Student: Which surface of the target does the binder cover? The target is a PqqD family protein from an Alphaproteobacteria bacterium, and the binder is a nanobody.

Target sequence: MALLRRNPDMTVTTLEDGTFVVDPSTQAIFYLDTLAGGVWTALAEPMSAADLEALLLDAFPDRPRDTIIADLTALLRSMTERGLLLTSSD

Starting nanobody: EVQLQASGGGFVQPGGSLRLSCAASGSTSGDFLVGWFRQAPGKEREFVSAIRWRGDGTSYYADSVKGRFTISRDNSKNTVYLQMNSLRAEDTATYYCAPIDINGAGGLEAYWGQGTQVTVSS

Co-folded model of the target and the binder:
Amino acid sequence: MALLRRNPDMTVTTLEDGTFVVDPSTQAIFYLDTLAGGVWTALAEPMSAADLEALLLDAFPDRPRDTIIADLTALLRSMTERGLLLTSSD
Amino acid sequence: EVQLQASGGGFVQPGGSLRLSCAASGSTSGDFLVGWFRQAPGKEREFVSAIRWRGDGTSYYADSVKGRFTISRDNSKNTVYLQMNSLRAEDTATYYCAPIDINGAGGLEAYWGQGTQVTVSS
């Protein structure tokens, strides 16, 4: 089962209403919206995508389930492609 | 790709004000944020403020500048402004503006440019 985790090399600034992440190797700068910020927070410990999905469905009960699943799938792809998240074998 | 150019720095006494400009050119139709960052000699670059380029103009501030700095945009001039009031010596730095990629979806290139120097001294 592959685990997702934060890229530990990223520099993070957490504000009351947003999370900003800088990749020091590329100098790219990212803003994480509410759902992506929730993904980032949950990955303080490595998690499988399935466990992360379950956690976020519980954390955002006011959002439609299908919307969370679709948005999470897209977010994990883009965040992994940009190096914000890393994958590893457990 | 979007290109951002910071300007408007200068020398000012403590308690004074300056207004920085960040002029956007190139591909300005995308959805991204424009952020202000600063770096003093020997220190790491730090987040100052950001504003969403499109939509409702949601704005963000580091705690150290809240209440003193105001970020705004004028889309007719493709420009973001940082109004800096009640300036302090610790605000002395090179200020940079840069595009911020939302959730990693935009594929934005990372440029910091030359920046603009702000010096706050008696």

Tutor: It covers strands bearing the target's Phe20, Ile29, Phe30 and Tyr31, and a helix bearing Ser78 and Arg82. The nanobody's CDR3 loop pairs with the backbone of target Ile29 and Tyr31. Numbering is sequential along each chain, not by an antibody scheme. All structures and binding effects here are computed, not measured. Each variant is compared with the parent sequence, the best design so far.

Student: In CDR3, Ile100 packs against target Phe20, Ile29, Phe30 and Tyr31, Gly104 grazes Phe30 and the helix, and Ala110 rests on Gln27. How does Ile100Arg with Gly104Ser and Ala110Leu fare?

Tutor: Far worse in the prediction, with no reliable binding pose. Burying arginine's charge among hydrophobic side chains is a plausible cause, though the substitutions cannot be separated.

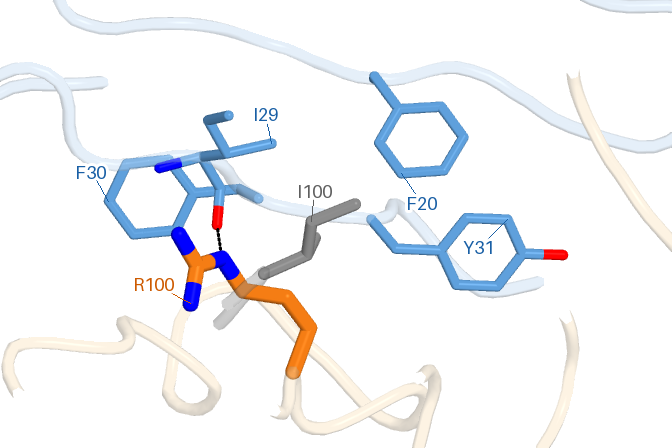
Ile100Arg is shown with target Phe20, Ile29, Phe30 and Tyr31, with the old side chain gray, the new one orange and target residues blue. Throughout, dashed lines are the polar contacts of just the one model drawn; the description keeps to bonds found in a majority of the models.

Student: Thr28, in CDR1, has no consistent target contact. Would Thr28Ile give me a better binder?

Tutor: No, a roughly equivalent one is predicted. Isoleucine makes no lasting contact either, which probably explains it. The parent stays.

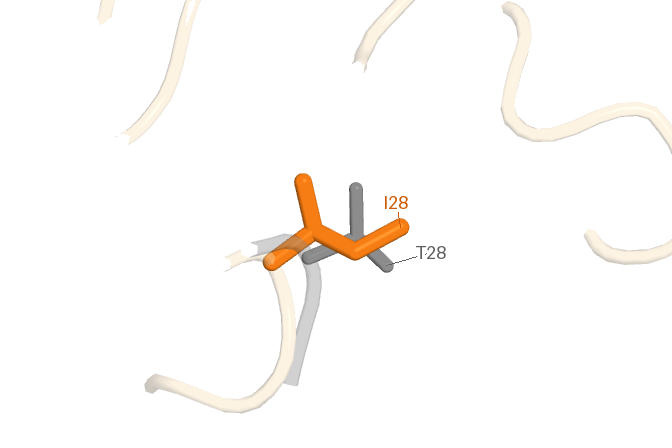
Thr28Ile is shown, with no target residue near enough to draw.

Student: Leu33 in CDR1 touches target Phe20 and Tyr31, Ile100 sits in the hydrophobic cluster, and Ile102 leans on Tyr31. Keep or cut Leu33Met, Ile100Val and Ile102Pro?

Tutor: Cut; predicted binding worsens greatly. The pose shifts, Val100 reaches only target Phe20 and Ile29, and Pro102 hardly meets Tyr31. Binder Asp101 loses its backbone hydrogen bonds to target Ile29 and Tyr31, and that broken pairing may be the main cost.

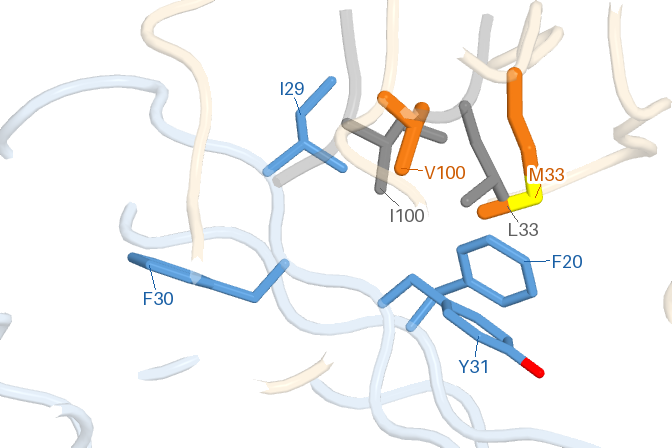
Ile100Val and Leu33Met are shown with target Phe20, Ile29, Phe30 and Tyr31.

Student: Ala110 rests on target Gln27. What does Ala110Pro do to binding?

Tutor: Little, by prediction. Proline keeps that contact and adds target Ala28, apparently fitting without much benefit. The parent is unchanged.

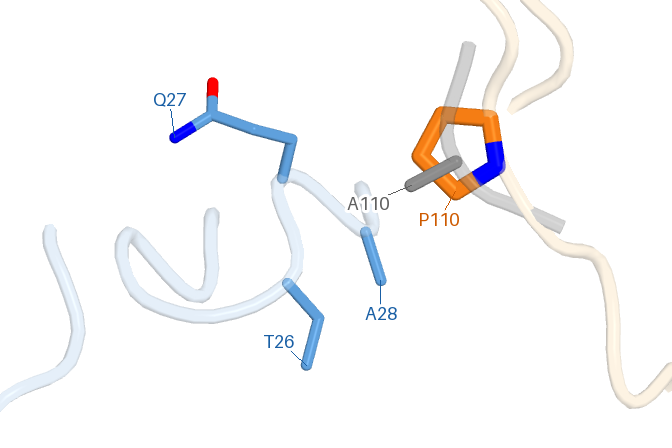
Ala110Pro is shown with target Thr26, Gln27 and Ala28.

Student: Does Ile100Val alone, against target Phe20, Ile29, Phe30 and Tyr31, improve, impair or maintain binding?

Tutor: It likely improves it, and becomes the parent sequence. Valine keeps all those contacts, and the binder's framework Trp112 gains a hydrogen bond to the backbone of target Gln27. Having one carbon fewer may let the nanobody settle more snugly.

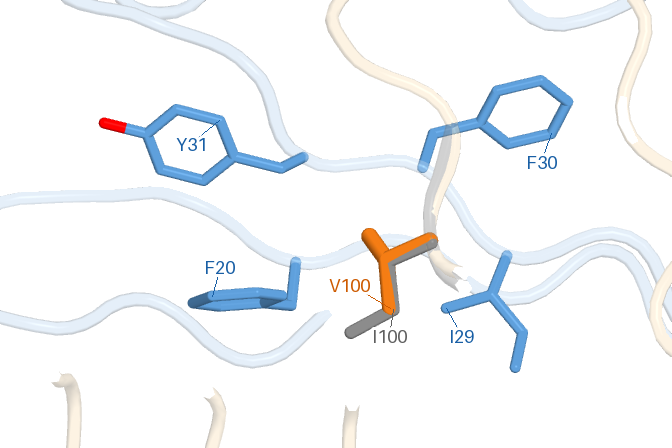
Ile100Val is shown with target Phe20, Ile29, Phe30 and Tyr31.

Student: Ile102 leans on target Tyr31, Gly104 grazes Phe30, Ser78 and Arg82, and Ala105 brushes Ser78. Is Ile102Pro with Gly104Leu and Ala105Ser expected to enhance or reduce affinity?

Tutor: It is expected to enhance it, and all three carry forward. Leu104 packs against target Phe30, Ser78, Met79 and Arg82, while Pro102 and Ser105 touch the target only lightly. Binder Asp101 loses its salt bridge to target Arg82, and binder Asn103 its hydrogen bonds to the backbone of target Tyr31 and Asp33. Filling the space between strand and helix may outweigh those losses, though leucine's share is not isolated.

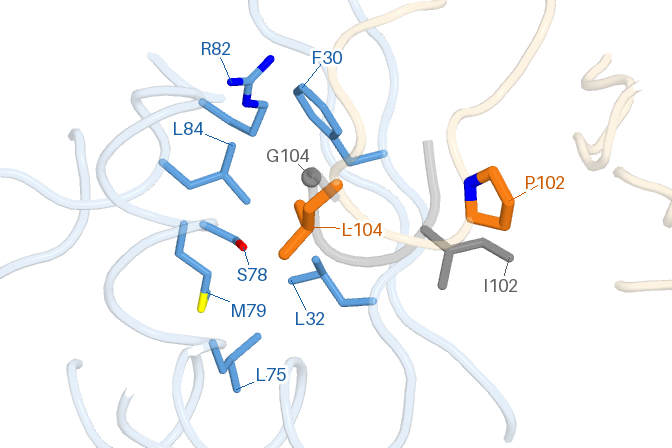
Gly104Leu and Ile102Pro are shown with target Phe30, Leu32 and nearby residues including Ser78, Met79 and Arg82.

Student: Val100 occupies the hydrophobic cluster, Gly106 skims target Arg82, and Ala110 now touches Gln27 and Ile29. How does Val100Met with Gly106Val and Ala110Leu compare?

Tutor: It is predicted to fare far worse, and no dependable pose emerges. Every side chain grows, so crowding is possible, as is lost loop flexibility without the glycine.

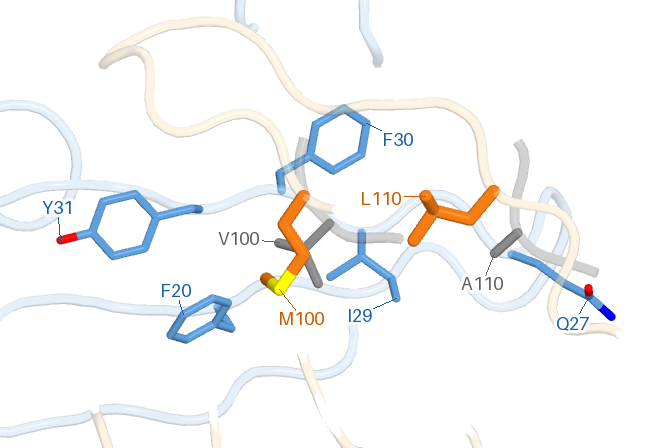
Val100Met and Ala110Leu are shown with target Phe20, Gln27, Ile29, Phe30 and Tyr31.

Student: Would ordering Ala110Met alone, where alanine meets target Gln27 and Ile29, get me a better binder?

Tutor: No, a worse one is predicted. Methionine keeps both contacts and adds target Ala28, so the contacts don't explain the decline. A long, flexible side chain may fit awkwardly here.

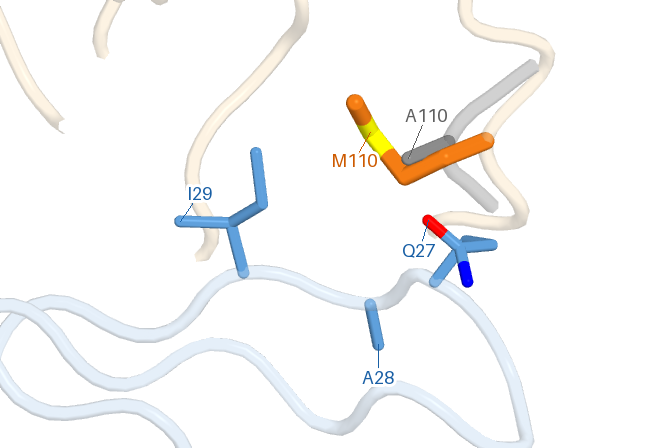
Ala110Met is shown with target Gln27, Ala28 and Ile29.

Student: Val100 sits against target Phe20 and its neighbors, Leu104 lies between Phe30 and the helix, and Leu108 just reaches Ala28. What is your call on Val100Tyr, Leu104Trp and Leu108Val?

Tutor: Cut; modelled binding is far worse, without a credible pose. The two large rings may overfill spaces that suit valine and leucine.

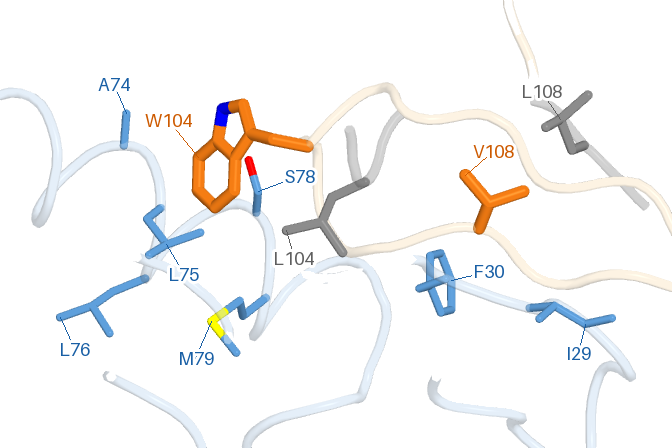
Leu104Trp and Leu108Val are overlaid on the parent's pose, with target residues including Ile29, Phe30, Leu75, Ser78 and Met79.

Student: Leu33 touches target Phe20 and Tyr31, Asp101 pairs with the backbone of Ile29 and Tyr31, and Leu104 packs between Phe30 and the helix. What follows from Leu33Asp, Asp101Asn and Leu104Glu?

Tutor: Decline, a steep one in the prediction, with no trustworthy pose. Two hydrophobic contacts become carboxylates, which are costly to strip of water. That seems a likelier cause than the asparagine.

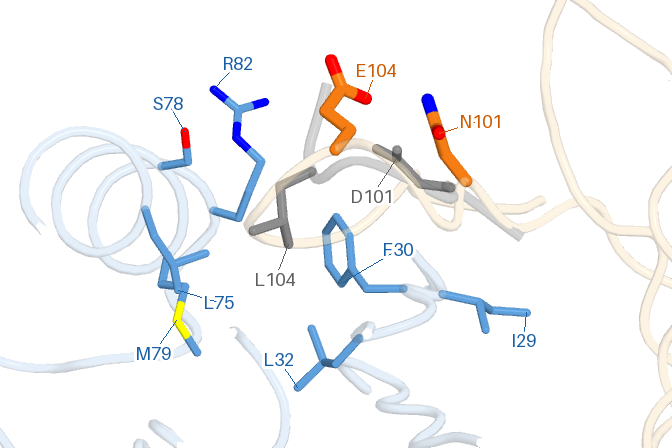
Leu104Glu and Asp101Asn are overlaid on the parent's pose, with target residues including Ile29, Phe30, Ser78, Met79 and Arg82.

Student: Leu33 and Val100 both contact target Phe20 and Tyr31, and Leu108 brushes Ala28. What is your estimate for Leu33Trp, Val100Ile and Leu108Tyr?

Tutor: They likely impair binding. All three positions keep their contacts, and binder Tyr60 even gains some with target Leu15 and Asp17. Returning to isoleucine undoes an earlier predicted gain, which could explain part of the loss; the aromatic substitutions remain hard to judge.

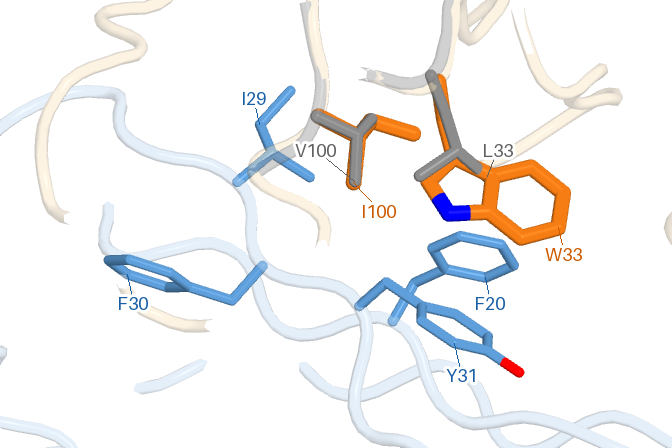
Val100Ile and Leu33Trp are shown with target Phe20, Ile29, Phe30 and Tyr31.

Student: In CDR2, Ala50 packs on target Phe20 and Ser59 skims Asp17, while Pro102 in CDR3 grazes Tyr31. Should Ala50Ile, Ser59Gln and Pro102Ile raise or lower affinity?

Tutor: They are expected to lower it sharply. Gln59 has no steady contact, Ile102 stays marginal, and binder Asn103 regains hydrogen bonds to target Tyr31 and Asp33. Ile50 still meets target Phe20, but binder Leu33 and Tyr60 lose it, and binder Phe37 loses target Val22. The bulkier isoleucine at 50 may prop the surfaces apart.

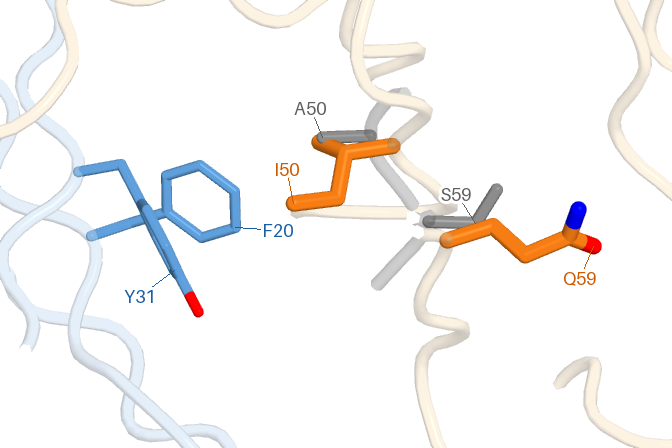
Ala50Ile and Ser59Gln are shown with target Phe20 and Tyr31.

Student: Asp101 pairs with the target strand and touches Phe30, Pro102 grazes Tyr31, and Gly106 skims Arg82. How do Asp101Tyr, Pro102Tyr and Gly106Lys fare?

Tutor: Far worse, as modelled, with no convincing pose. Adjacent tyrosines could disturb the strand pairing, and lysine brings positive charge near target Arg82, but neither effect is isolated.

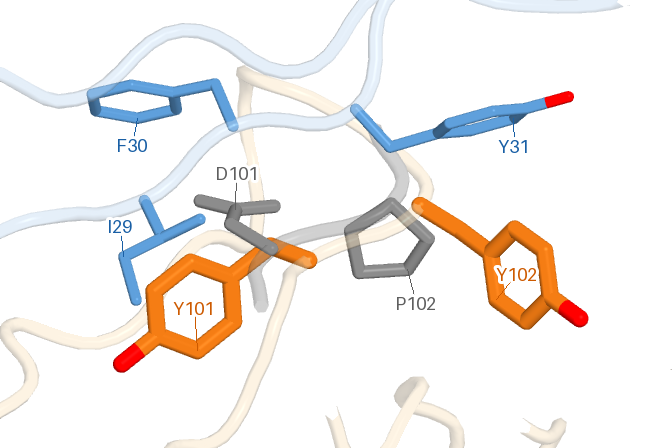
Asp101Tyr and Pro102Tyr are shown with target Ile29, Phe30 and Tyr31.

Student: Pro99 just reaches target Ile29, Leu104 nestles between Phe30 and the helix, and Ala110 meets Gln27 and Ile29. Would Pro99Met, Leu104Tyr and Ala110Ser make a better binder?

Tutor: No, a much worse one is predicted, and the pose is uncertain. Tyrosine may be too bulky at 104, or losing Pro99 may loosen the base of CDR3.

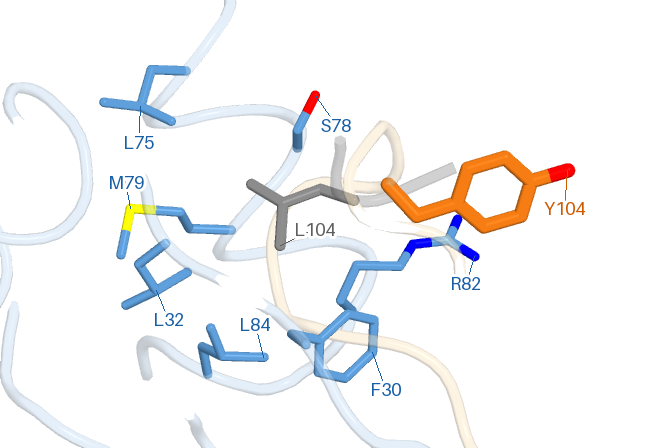
Leu104Tyr is overlaid on the parent's pose, with target residues including Phe30, Leu32, Ser78, Met79 and Arg82.

Student: Asp101 bonds to target Ile29 and Tyr31 through its backbone and packs on Phe30. Keep or cut Asp101Ser?

Tutor: Cut; predicted binding worsens. Serine preserves those interactions, and binder Leu104 adds target Leu32, so the contacts offer no explanation. Aspartate might help shape the loop or complement the charge of target Arg82 even without a salt bridge.

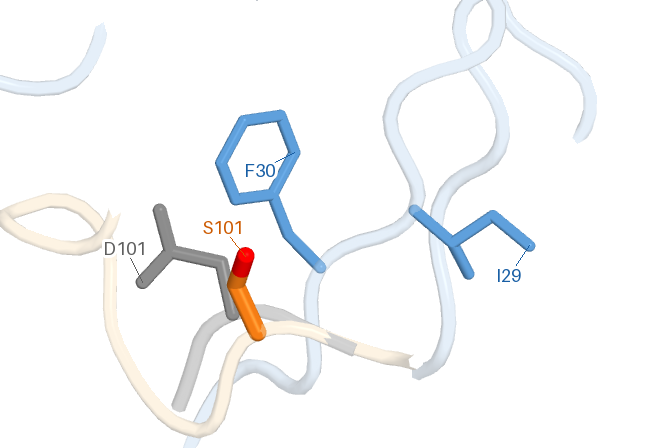
Asp101Ser is shown with target Ile29 and Phe30.

Student: Thr28 has no steady contact, Leu33 touches target Phe20 and Tyr31, and Ala110 meets Gln27 and Ile29. What comes of Thr28Ile, Leu33Met and Ala110Pro?

Tutor: Improvement, by prediction, so all three are kept. Ile28 stays off the interface, Met33 retains leucine's partners, and Pro110 touches target Gln27 and Ala28. Binder Leu104 trades target Met79 for Leu32, and binder Trp112 gains a hydrogen bond to the backbone of target Gln27. Thr28Ile and Ala110Pro each make little difference on the starting sequence, so the gain may come from methionine, the combination or the changed parent.

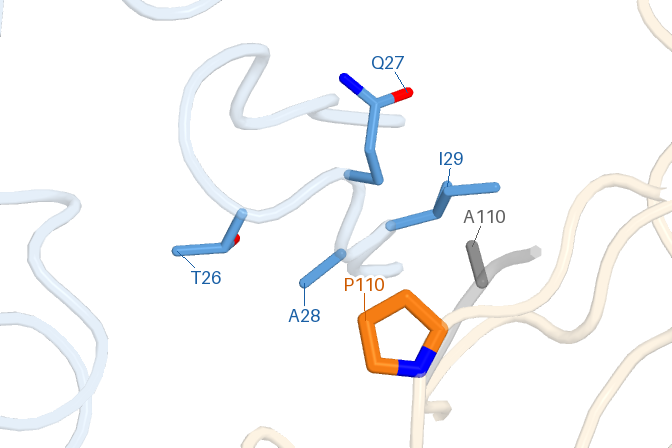
Ala110Pro is shown with target Thr26, Gln27, Ala28 and Ile29.

Student: Which design is best overall?

Tutor: That last variant, which is predicted to bind far better than the start, with a confidently modelled interface. It carries Thr28Ile, Leu33Met, Ile100Val, Ile102Pro, Gly104Leu, Ala105Ser and Ala110Pro.

Final sequence: EVQLQASGGGFVQPGGSLRLSCAASGSISGDFMVGWFRQAPGKEREFVSAIRWRGDGTSYYADSVKGRFTISRDNSKNTVYLQMNSLRAEDTATYYCAPVDPNLSGGLEPYWGQGTQVTVSS

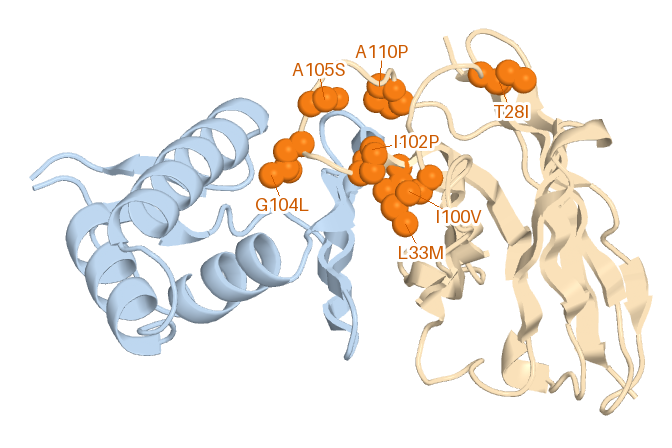
The final complex is shown with the target pale blue, the binder pale orange and side chains that differ from the start as orange spheres.

Student: So what does this target want from a binder?

Tutor: The predictions favor closely fitted hydrophobic side chains around a backbone pairing. On the binder, that means valine at 100 against target Phe20, Ile29, Phe30 and Tyr31, aspartate at 101 along the strand, and leucine at 104 between target Phe30 and the helix. They also favor methionine or leucine at 33, a small residue at 50, and compact alanine or proline at 110. Binder Phe37, Phe47, Tyr60 and Trp112, never varied, supply the surrounding aromatic contacts.

They argue against serine at 101 and methionine at 110. Less certainly, since the evidence comes from combinations, they disfavor charge at 33, 100 or 104 and extra bulk at 50, 100 or 104. Context matters too: Leu33Met, Ile100Val and Ile102Pro score poorly together on the starting sequence, yet all belong to the best predicted design.